An antibody Fv modelled against a bacterial DUF1697 protein

The target is a bacterial DUF1697 domain-containing protein, or possibly one domain of it. The site spans strand residues, neighboring loops and a helical face, mixing hydrophobic patches with charged side chains. All structures here are computed, so every effect on binding is a prediction rather than a measurement.

Target sequence: MVTFLSATPSADNISGLQQYVAKPDKLVVHNKEVYLYIPNGYGKSKLSNTFIESKLGVEATTRNWKTVVKLYELSR

Starting Fv: VH: EVQLQQSGPGLVKPSQTLSLTCAISGDSVSSSGVSWNWIRQSPSRGLEWLGRTLYMDEWRNDYAVSVKSRITINPDTSKNQFSLQLNSVTPEDTAVYYCARRRSIEIGGRYALIIAVWGQGTMVTVSS VL: QAVVTQPASVSGSPGQSITISCTGTSSDDLDLYPVSWYQQHPGKAPKLIIYEDSYRASGISYRFSGSKSGNTASLTISGLQAEDEANYYCSSDADGISFGGGTKVTVL

In silico complex, binder last:
């Protein structure tokens, strides 16, 4: 999953959001994009579009995307 | 200063389509970092968020589950407006309809989303 | 109905303090999402008073204060005045924007 943001969020907001990411989930914020890997199912996670908007303080829209490849590249 | 001016008919017959328009001054409907929302208010259900439109590389819409089968929100960049269409109305759709601007503000090194700008409201009665 | 609940009415005498509560229907809603408060006088659009649980909107009197503990948010109006007589709504960002049912404040 990729969540697109209306603006680059602050470092403080990013740090706050990361506190809600527990294994096996992964979340990477890069510029105006949030890359999500939620292997146990997106619908059962608290990392919803609305939650991300509230924690980052910016408008957000989530699309299905090739997140695994991007997270692998950014985690290296 | 951003202002929102609503227009549209106040009386709609059951089964017809409710149509409202919100004209924007002091901002653009395609501005980044903002969304354009419709919210309605009735005595029985109080304030109810209906949906939004926003521009992020392309136009995107989000609708409340309760109305998403009947609602359309459209931006109009040439007139700097956005509209609400609600199909197949019943008397339960009788309400005051508001348009509202939601945007990000900075507080203490972080951002928050607020709705501080509202249209004047349009009373819509659904009756035969 | 509403994701969050509010008392239907609260009253107080001029100069007193009153508190309006806003409680989520699930412990996750208000604990996890920022809460806003709106004032609405008859025939007018809602006016933002408090956002992010406790920040006053621009131009709002210091008599208005907001707080949140767990799944309950509170709006306190100190030094109650006649013009404070209005409806007050809380909201949270859960499944869009979820509003409380509203509280009518009466100044005696």
């Amino acid at each position: 999953m990729v969540t697109f943001l209306s603006a680059t969020p602050s470092a403080d907001n990013i740090s706050g959001l990361q506190q809600y990411v527990a294994k096996p989930d992964k979340l990477v914020v890069h510029n105006k994009e949030v890359y999500l890997y939620i292997p146990n199912g997106y619908g059962k996670s608290k990392l919803s579009n609305t939650f991300i908007e509230s924690k980052l303080g910016v408008e957000a829209t989530t699309r299905n995307w090739k997140t695994v490849v991007k997270l692998y590249e950014l985690s290296r | 200063e951003v202002q929102l001016q609503q227009s549209g008919p106040g009386l709609v017959k059951p089964s017809q389509t409710l149509s409202l328009t919100c004209a924007i001054s002091g901002d653009s409907v395609s501005s980044s970092g903002v969304s354009w929302n419709w919210i309605r208010q009735s005595p029985s259900r109080g304030l109810e968020w209906l949906g939004r439109t926003l521009y992020m590389d392309e136009w995107r819409n989000d609708y409340a589950v309760s109305v998403k089968s009947r609602i359309t929100i459209n931006p109009d960049t040439s007139k700097n407006q956005f509209s609400l269409q609600l199909n197949s109305v019943t008397p339960e759709d009788t309400a005051v309809y508001y348009c509202a601007r939601r945007r990000s503000i900075e507080i203490g090194g972080r951002y928050a989303l607020i709705i501080a700008v509202w249209g004047q409201g349009t009373m819509v009665t659904v009756s035969s | 109905q509403a994701v969050v609940t509010q008392p239907a009415s609260v009253s107080g005498s001029p100069g007193q303090s009153i508190t309006i509560s806003c409680t989520g229907t699930s412990s996750d809603d208000l604990d996890l999402y920022p809460v806003s408060w709106y004032q609405q006088h008859p025939g007018k659009a809602p006016k933002l008073i408090i956002y992010e649980d406790s920040y006053r909107a621009s131009g709002i009197s210091y008599r208005f204060s907001g707080s949140k503990s767990g799944n309950t948010a509170s709006l306190t109006i100190s030094g109650l005045q006649a013009e404070d007589e209005a409806n007050y709504y809380c909201s949270s960002d859960a499944d869009g924007i979820s509003f409380g049912g509203g509280t009518k404040v009466t100044v005696l």

Numbering is sequential along each chain. Binder residues are marked VH or VL, and unmarked residues belong to the target. Initially, VH CDR-H2 lies against the strands and pairs charges with Glu53, Glu59 and Arg63. CDR-H3 covers the loops around Ser10 and Gly57, while VL CDR-L1 meets the helix bearing Phe51. Each design is compared with the baseline, the best sequence up to that point.

(1) VH Leu54Met/Gly109Arg is combined with VL Asp28Glu/Leu32Asn. Beforehand, VH Leu54 rests on Glu59 and the VH Gly109 backbone hydrogen-bonds to Ser10. VL Asp28 pairs with Lys46, and VL Leu32 lies against Phe51, its backbone bonded to Lys55. Predicted affinity is lower, and no reliable pose emerges. Polar asparagine may suit Phe51 poorly, but the four effects cannot be separated.

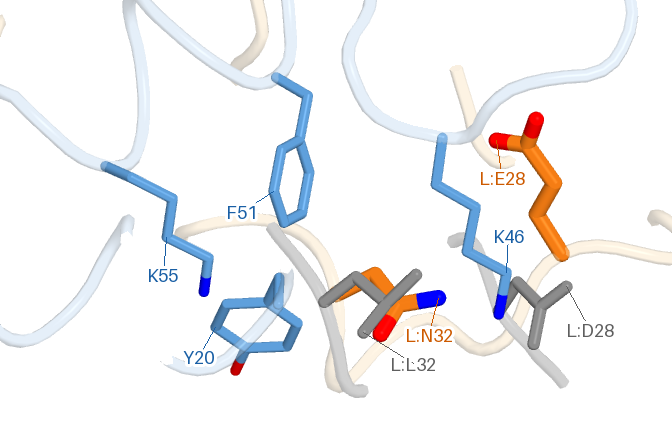
VL Leu32Asn/Asp28Glu is overlaid on the baseline pose near Tyr20, Lys46, Phe51 and Lys55, with old side chains gray, new ones orange and target residues blue. Only one of the repeated predictions is pictured each time, with dashes for its possible hydrogen bonds; the discussion ignores those that don't recur across predictions.

(2) VH Arg102His/Tyr111Val alters CDR-H3. VH Arg102 grazes Glu53 and Glu59, while VH Tyr111 covers Pro9, Ser10 and Gly57 and bonds to Asn13 through its backbone. The pair is predicted to weaken binding greatly, leaving the pose uncertain. Valine probably cannot span both loops, and histidine gives up most of the positive charge beside two glutamates.

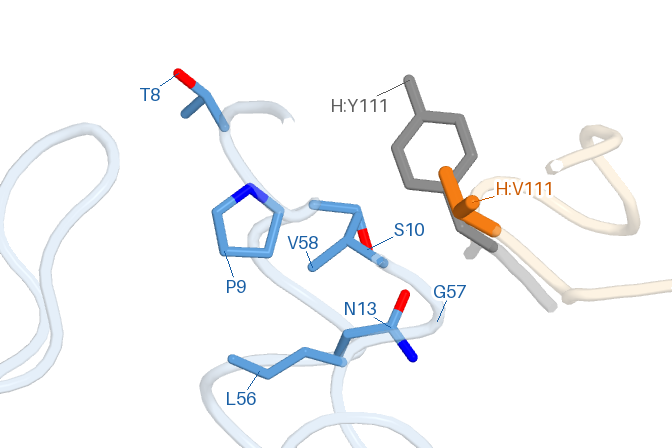
VH Tyr111Val is overlaid on the baseline pose near Pro9, Ser10, Asn13 and Gly57.

(3) VH Ala112Thr accompanies VL Ala94His. The VH alanine only brushes Gly57, and the VL alanine has no persistent target contact. The modelled interface deteriorates, with no dependable placement of the Fv. Such sparse original contacts do not explain the loss.

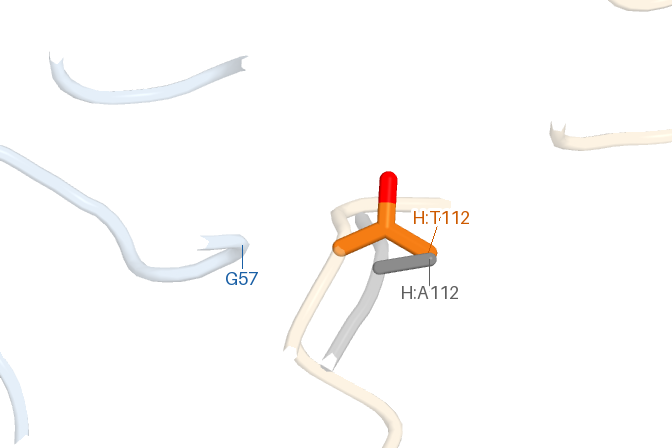
VH Ala112Thr is overlaid on the baseline pose beside Gly57.

(4) VH Ser35His/Ser104Tyr replaces two serines. VH Ser35 in CDR-H1 sits against Glu59 and hydrogen-bonds to it, while VH Ser104 in CDR-H3 bonds to the Gly57 backbone. Predicted affinity is much lower, and the complex has no well-defined pose. Rings may be too bulky where small hydroxyl side chains approach the target so closely.

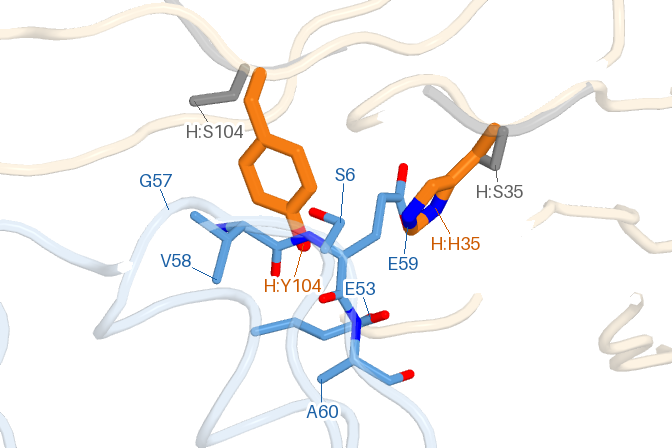
VH Ser104Tyr/Ser35His is overlaid on the baseline pose near Glu53, Gly57, Val58 and Glu59.

(5) VH Val29Ile is paired with VL Asp93Phe. VH Val29 makes no lasting contact, and VL Asp93 in CDR-L3 just reaches Thr50. This design is predicted to boost binding and becomes the baseline. VH Ile29 stays off the target, and VL Phe93 lightly touches Thr50 and Ser54. An uncharged ring may suit this helical face better than a carboxylate, although these faint contacts explain little.

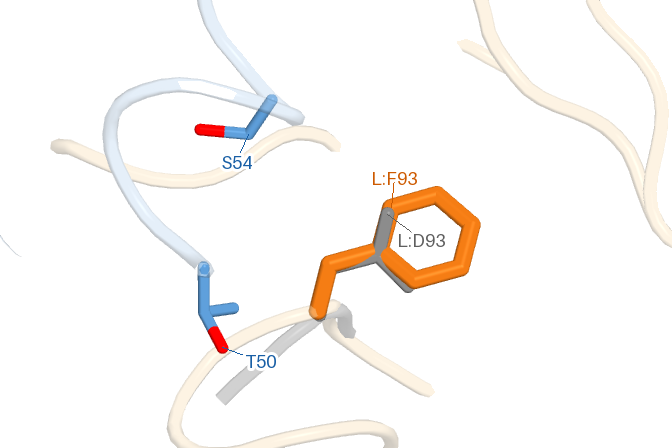
VL Asp93Phe is shown with Thr50 and Ser54.

(6) In VH Met56Val/Gly109Leu, the outgoing methionine spreads across Phe4, Leu5, Ser6, Glu59 and Ala60, and the glycine makes the backbone bond to Ser10. The modelled interface deteriorates sharply, and no trustworthy pose is found. Valine may be too short for the strand patch, or leucine may crowd the Ser10 loop.

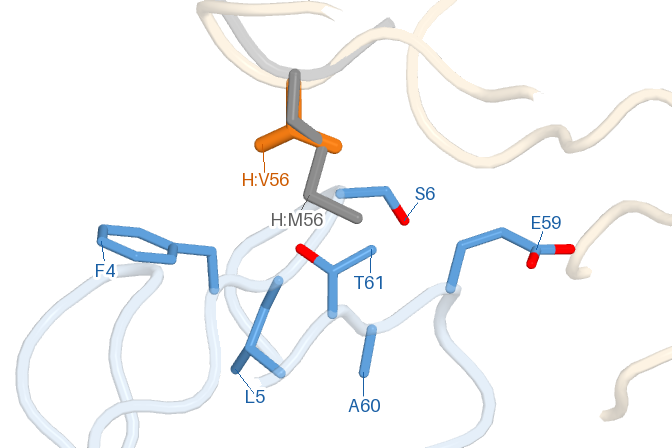
VH Met56Val is overlaid on the baseline pose near Phe4, Leu5, Ser6, Glu59 and Ala60.

(7) VL Tyr33Asp/Pro34Ile changes adjacent CDR-L1 residues that rest on Phe51 and Ser54, respectively. The pair is predicted to diminish binding. VL Asp33 forms a salt bridge with Lys55, and VL Ile34 meets Ser54 and Lys55, but the VL Leu32 backbone bond to Lys55 disappears. VH Tyr111 also loses its packing on Ser10, though it gains Val58. The new charge pair seems a poor exchange for aromatic packing and a proline that may shape the loop.

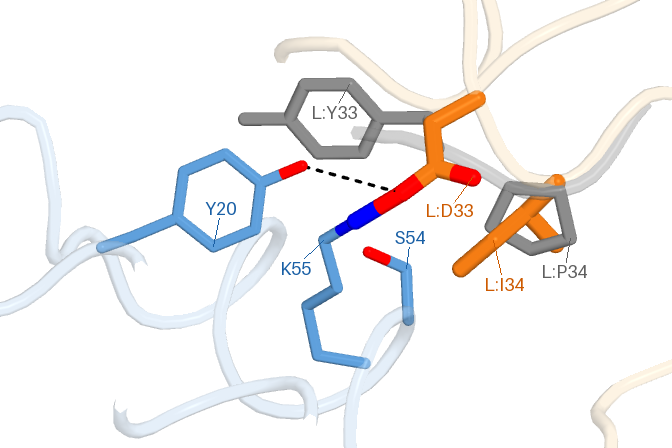
VL Tyr33Asp/Pro34Ile is shown with Tyr20, Ser54 and Lys55, the earlier binder overlaid on the new pose.

(8) VH Arg110Thr/Leu113Ile returns to CDR-H3. VH Arg110 skims Ser10, Asp12 and Asn13, whereas VH Leu113 nestles against Glu53, Gly57, Val58 and Glu59. Predicted affinity is far lower, and the pose becomes unreliable. Isoleucine branches closer to the backbone and may fit this spot badly, though losing a positive charge near Asp12 could also matter.

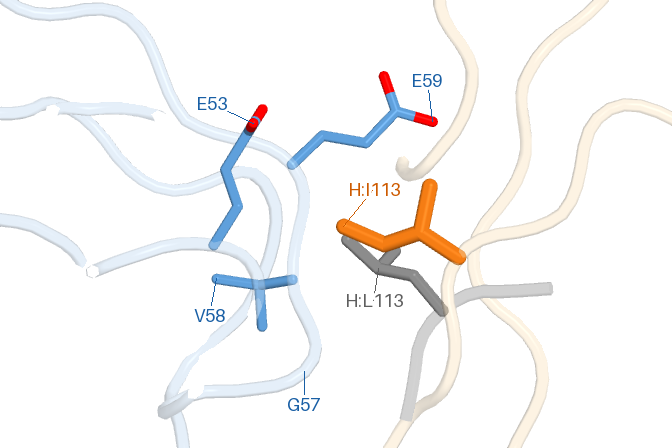
VH Leu113Ile is shown with Glu53, Gly57, Val58 and Glu59.

(9) VH Met56Ile/Arg60Ser alters CDR-H2. VH Met56 covers the strand patch around Phe4, while VH Arg60 leans on Phe4 and Thr61, close to the similarly charged Arg63. The modelled interface improves, and both replacements are carried forward. VH Ile56 keeps Phe4, Leu5, Ser6 and Ala60 and adds a backbone hydrogen bond to Arg63. VH Ser60 bonds to Thr61, and VH Glu58 now packs against Arg63. Relief of charge repulsion plausibly lets the loop settle closer, but neither replacement is tested alone.

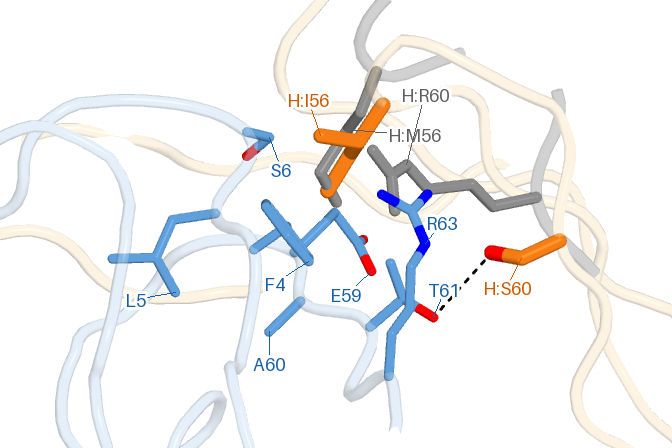
VH Met56Ile/Arg60Ser is shown with Phe4, Leu5, Ser6, Ala60, Thr61 and Arg63.

(10) VH Arg52Val/Glu58Asp/Ala112Asn is joined by VL Ala94Arg. VH Arg52 forms salt bridges with Glu53 and Glu59 and bonds to the Ala60 backbone, and VH Glu58 pairs with Arg63. VH Ala112 and VL Ala94 graze Gly57 and Thr50, respectively. Together these are predicted to weaken binding. VH Val52 and VL Arg94 make no stable contact, VH Asn112 still only brushes Gly57, and VH Asp58 holds Arg63 by a backbone hydrogen bond alone. The three missing salt bridges are the likeliest cause, despite a new bond from VH Ser60 to Arg63.

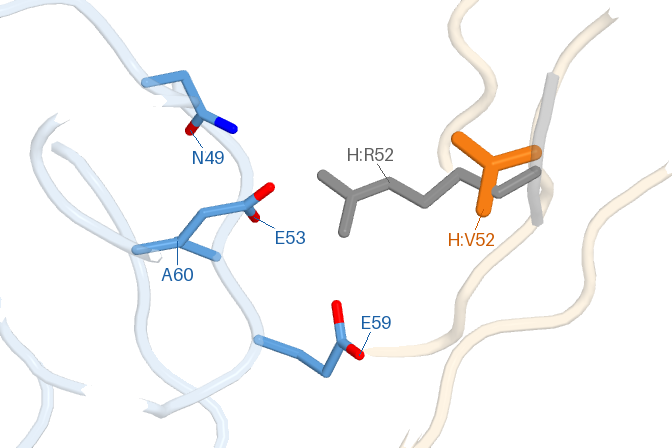
VH Arg52Val is shown with Asn49, Glu53, Glu59 and Ala60.

(11) VH Glu106Arg/Gly109Ser changes a CDR-H3 glutamate with no regular target contact and the glycine bonded to Ser10. Predicted affinity is higher, making this the baseline. VH Ser109 retains the backbone bond and adds a hydrogen bond to Asp12, while VH Arg106 stays clear of the target. A small hydroxyl group may fit where the arginine and leucine of designs 1 and 6 do not, although the charge reversal could also contribute.

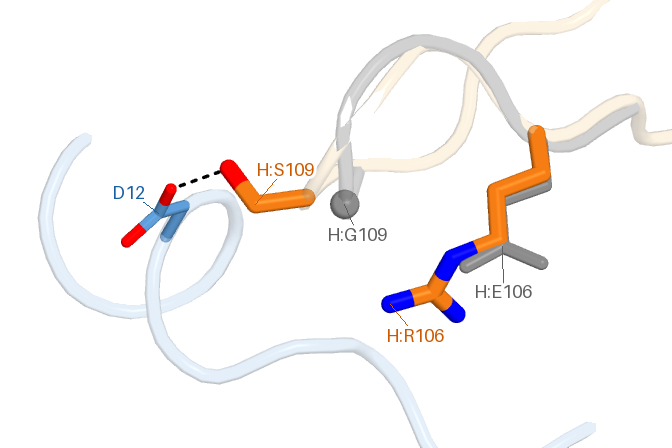
VH Gly109Ser/Glu106Arg is shown with Asp12.

(12) VH Gly33Ala/Ser35Gln modifies CDR-H1, where the glycine lightly meets Ser6 and Glu59 and the serine hydrogen-bonds to Glu59. The design is predicted to diminish binding. Both new residues keep these contacts, but VH Arg52 loses its salt bridge to Glu59. The longer glutamine may disturb that pairing.

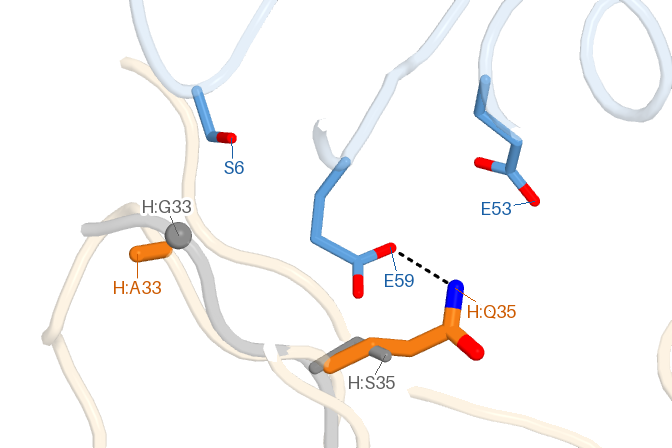
VH Ser35Gln/Gly33Ala is shown with Ser6, Glu53 and Glu59.

(13) VH Gly33Ala/Ser104Thr is combined with VL Leu32Trp/Asp95Gly. VH Gly33 brushes Ser6 and Glu59, and VH Ser104 bonds to the Gly57 backbone. VL Leu32 now rests on Tyr20 and Phe51 with its backbone bonded to Lys55, and VL Asp95 grazes Thr50. The set is predicted to strengthen binding, and all four enter the baseline. VL Trp32 keeps the leucine's contacts and extends to Lys46, while the other three match their predecessors. VL Asp28 regains its salt bridge to Lys46, VL Phe93 settles on Ser54, and VH Tyr111 returns to Pro9. The broad indole is a plausible contributor, though its effect is not isolated.

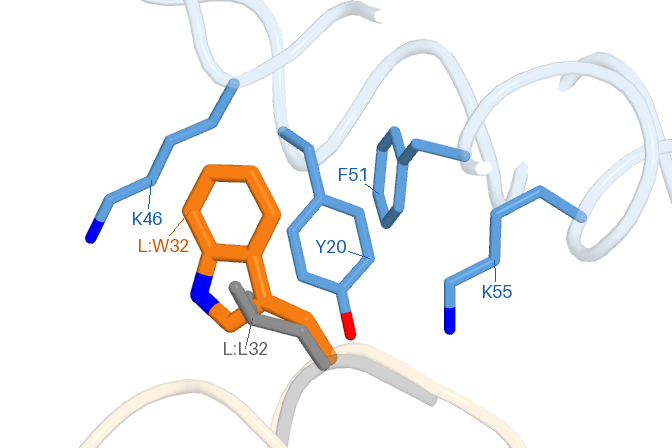
VL Leu32Trp is shown with Tyr20, Lys46, Phe51 and Lys55.

(14) VH Asp57Met comes with VL Phe93Tyr. The aspartate has no consistent target contact, and the phenylalanine lies on Ser54. Predicted affinity is essentially unchanged, so the baseline stands. VH Met57 reaches Phe4, VL Tyr93 keeps Ser54, and contact with Thr61 passes from VH Ile56 to VH Leu54. Either ring appears acceptable beside Ser54.

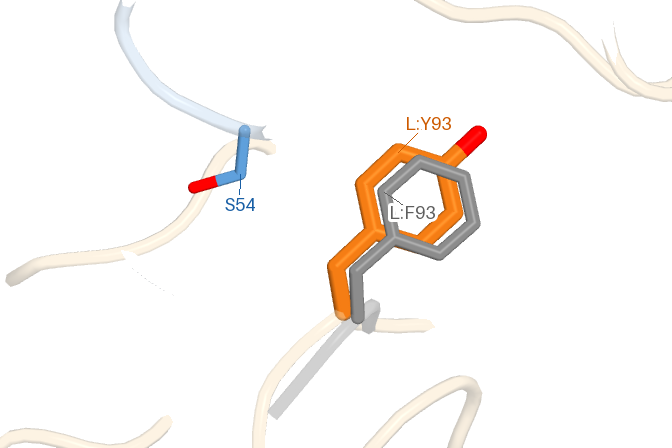
VL Phe93Tyr is shown with Ser54.

(15) VH Ser35Asp/Ser60Tyr/Leu113Ile is combined with VL Asp28Glu. VH Ser35 bonds to Glu59, VH Ser60 lightly touches Thr61 and Arg63, VH Leu113 sits against Glu53 and Gly57 through Glu59, and VL Asp28 pairs with Lys46. The modelled interface deteriorates severely, with no credible pose, and the baseline is retained. Aspartate would probably repel Glu59, and VH Leu113Ile again accompanies a large loss, as in design 8.

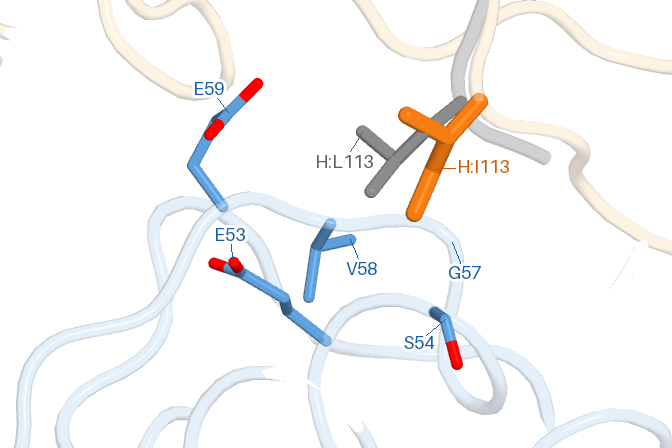
VH Leu113Ile is overlaid on the baseline pose near Glu53, Gly57, Val58 and Glu59.

Design 13 is the best overall, with a confidently modelled interface and much higher predicted affinity than the start. It carries VH Val29Ile/Gly33Ala/Met56Ile/Arg60Ser/Ser104Thr/Glu106Arg/Gly109Ser and VL Leu32Trp/Asp93Phe/Asp95Gly.

Final Fv: VH: EVQLQQSGPGLVKPSQTLSLTCAISGDSISSSAVSWNWIRQSPSRGLEWLGRTLYIDEWSNDYAVSVKSRITINPDTSKNQFSLQLNSVTPEDTAVYYCARRRTIRIGSRYALIIAVWGQGTMVTVSS VL: QAVVTQPASVSGSPGQSITISCTGTSSDDLDWYPVSWYQQHPGKAPKLIIYEDSYRASGISYRFSGSKSGNTASLTISGLQAEDEANYYCSSFAGGISFGGGTKVTVL

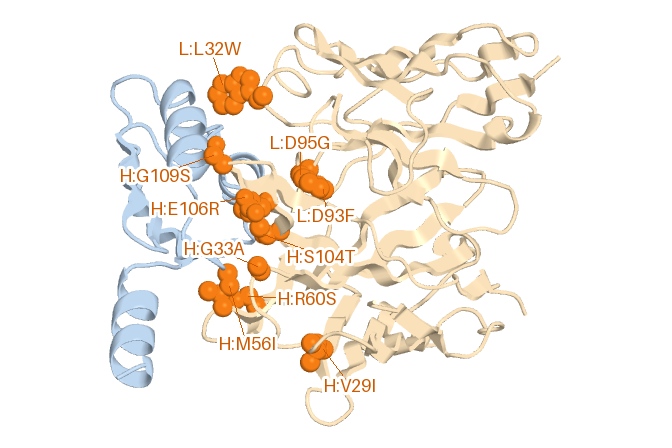
The final complex shows the target in pale blue, the binder in pale orange and side chains that differ from the start as orange spheres.

The predictions favor positive charge at Glu53 and Glu59, supplied by VH Arg52 and Arg102, with a small hydroxyl at VH 35. On the strands, they favor hydrophobic VH Ile56 over Phe4, VH Glu58 opposite Arg63, and a small neutral residue at VH 60. CDR-H3 does best with serine or threonine at VH 104 for the Gly57 backbone, VH Ser109 for Asp12, VH Tyr111 across the loops and VH Leu113 beside Val58. The helical face favors aromatics at VL 32, 33 and 93, supported by VL Pro34 and by VL Asp28 opposite Lys46.

Because every design combines replacements, the cautions are inferences. The predictions argue against bulk at VH 35, 104 and 109, isoleucine at VH 113, like charges facing Glu59 or Arg63, and small polar residues in place of the hydrophobic cover on Phe51.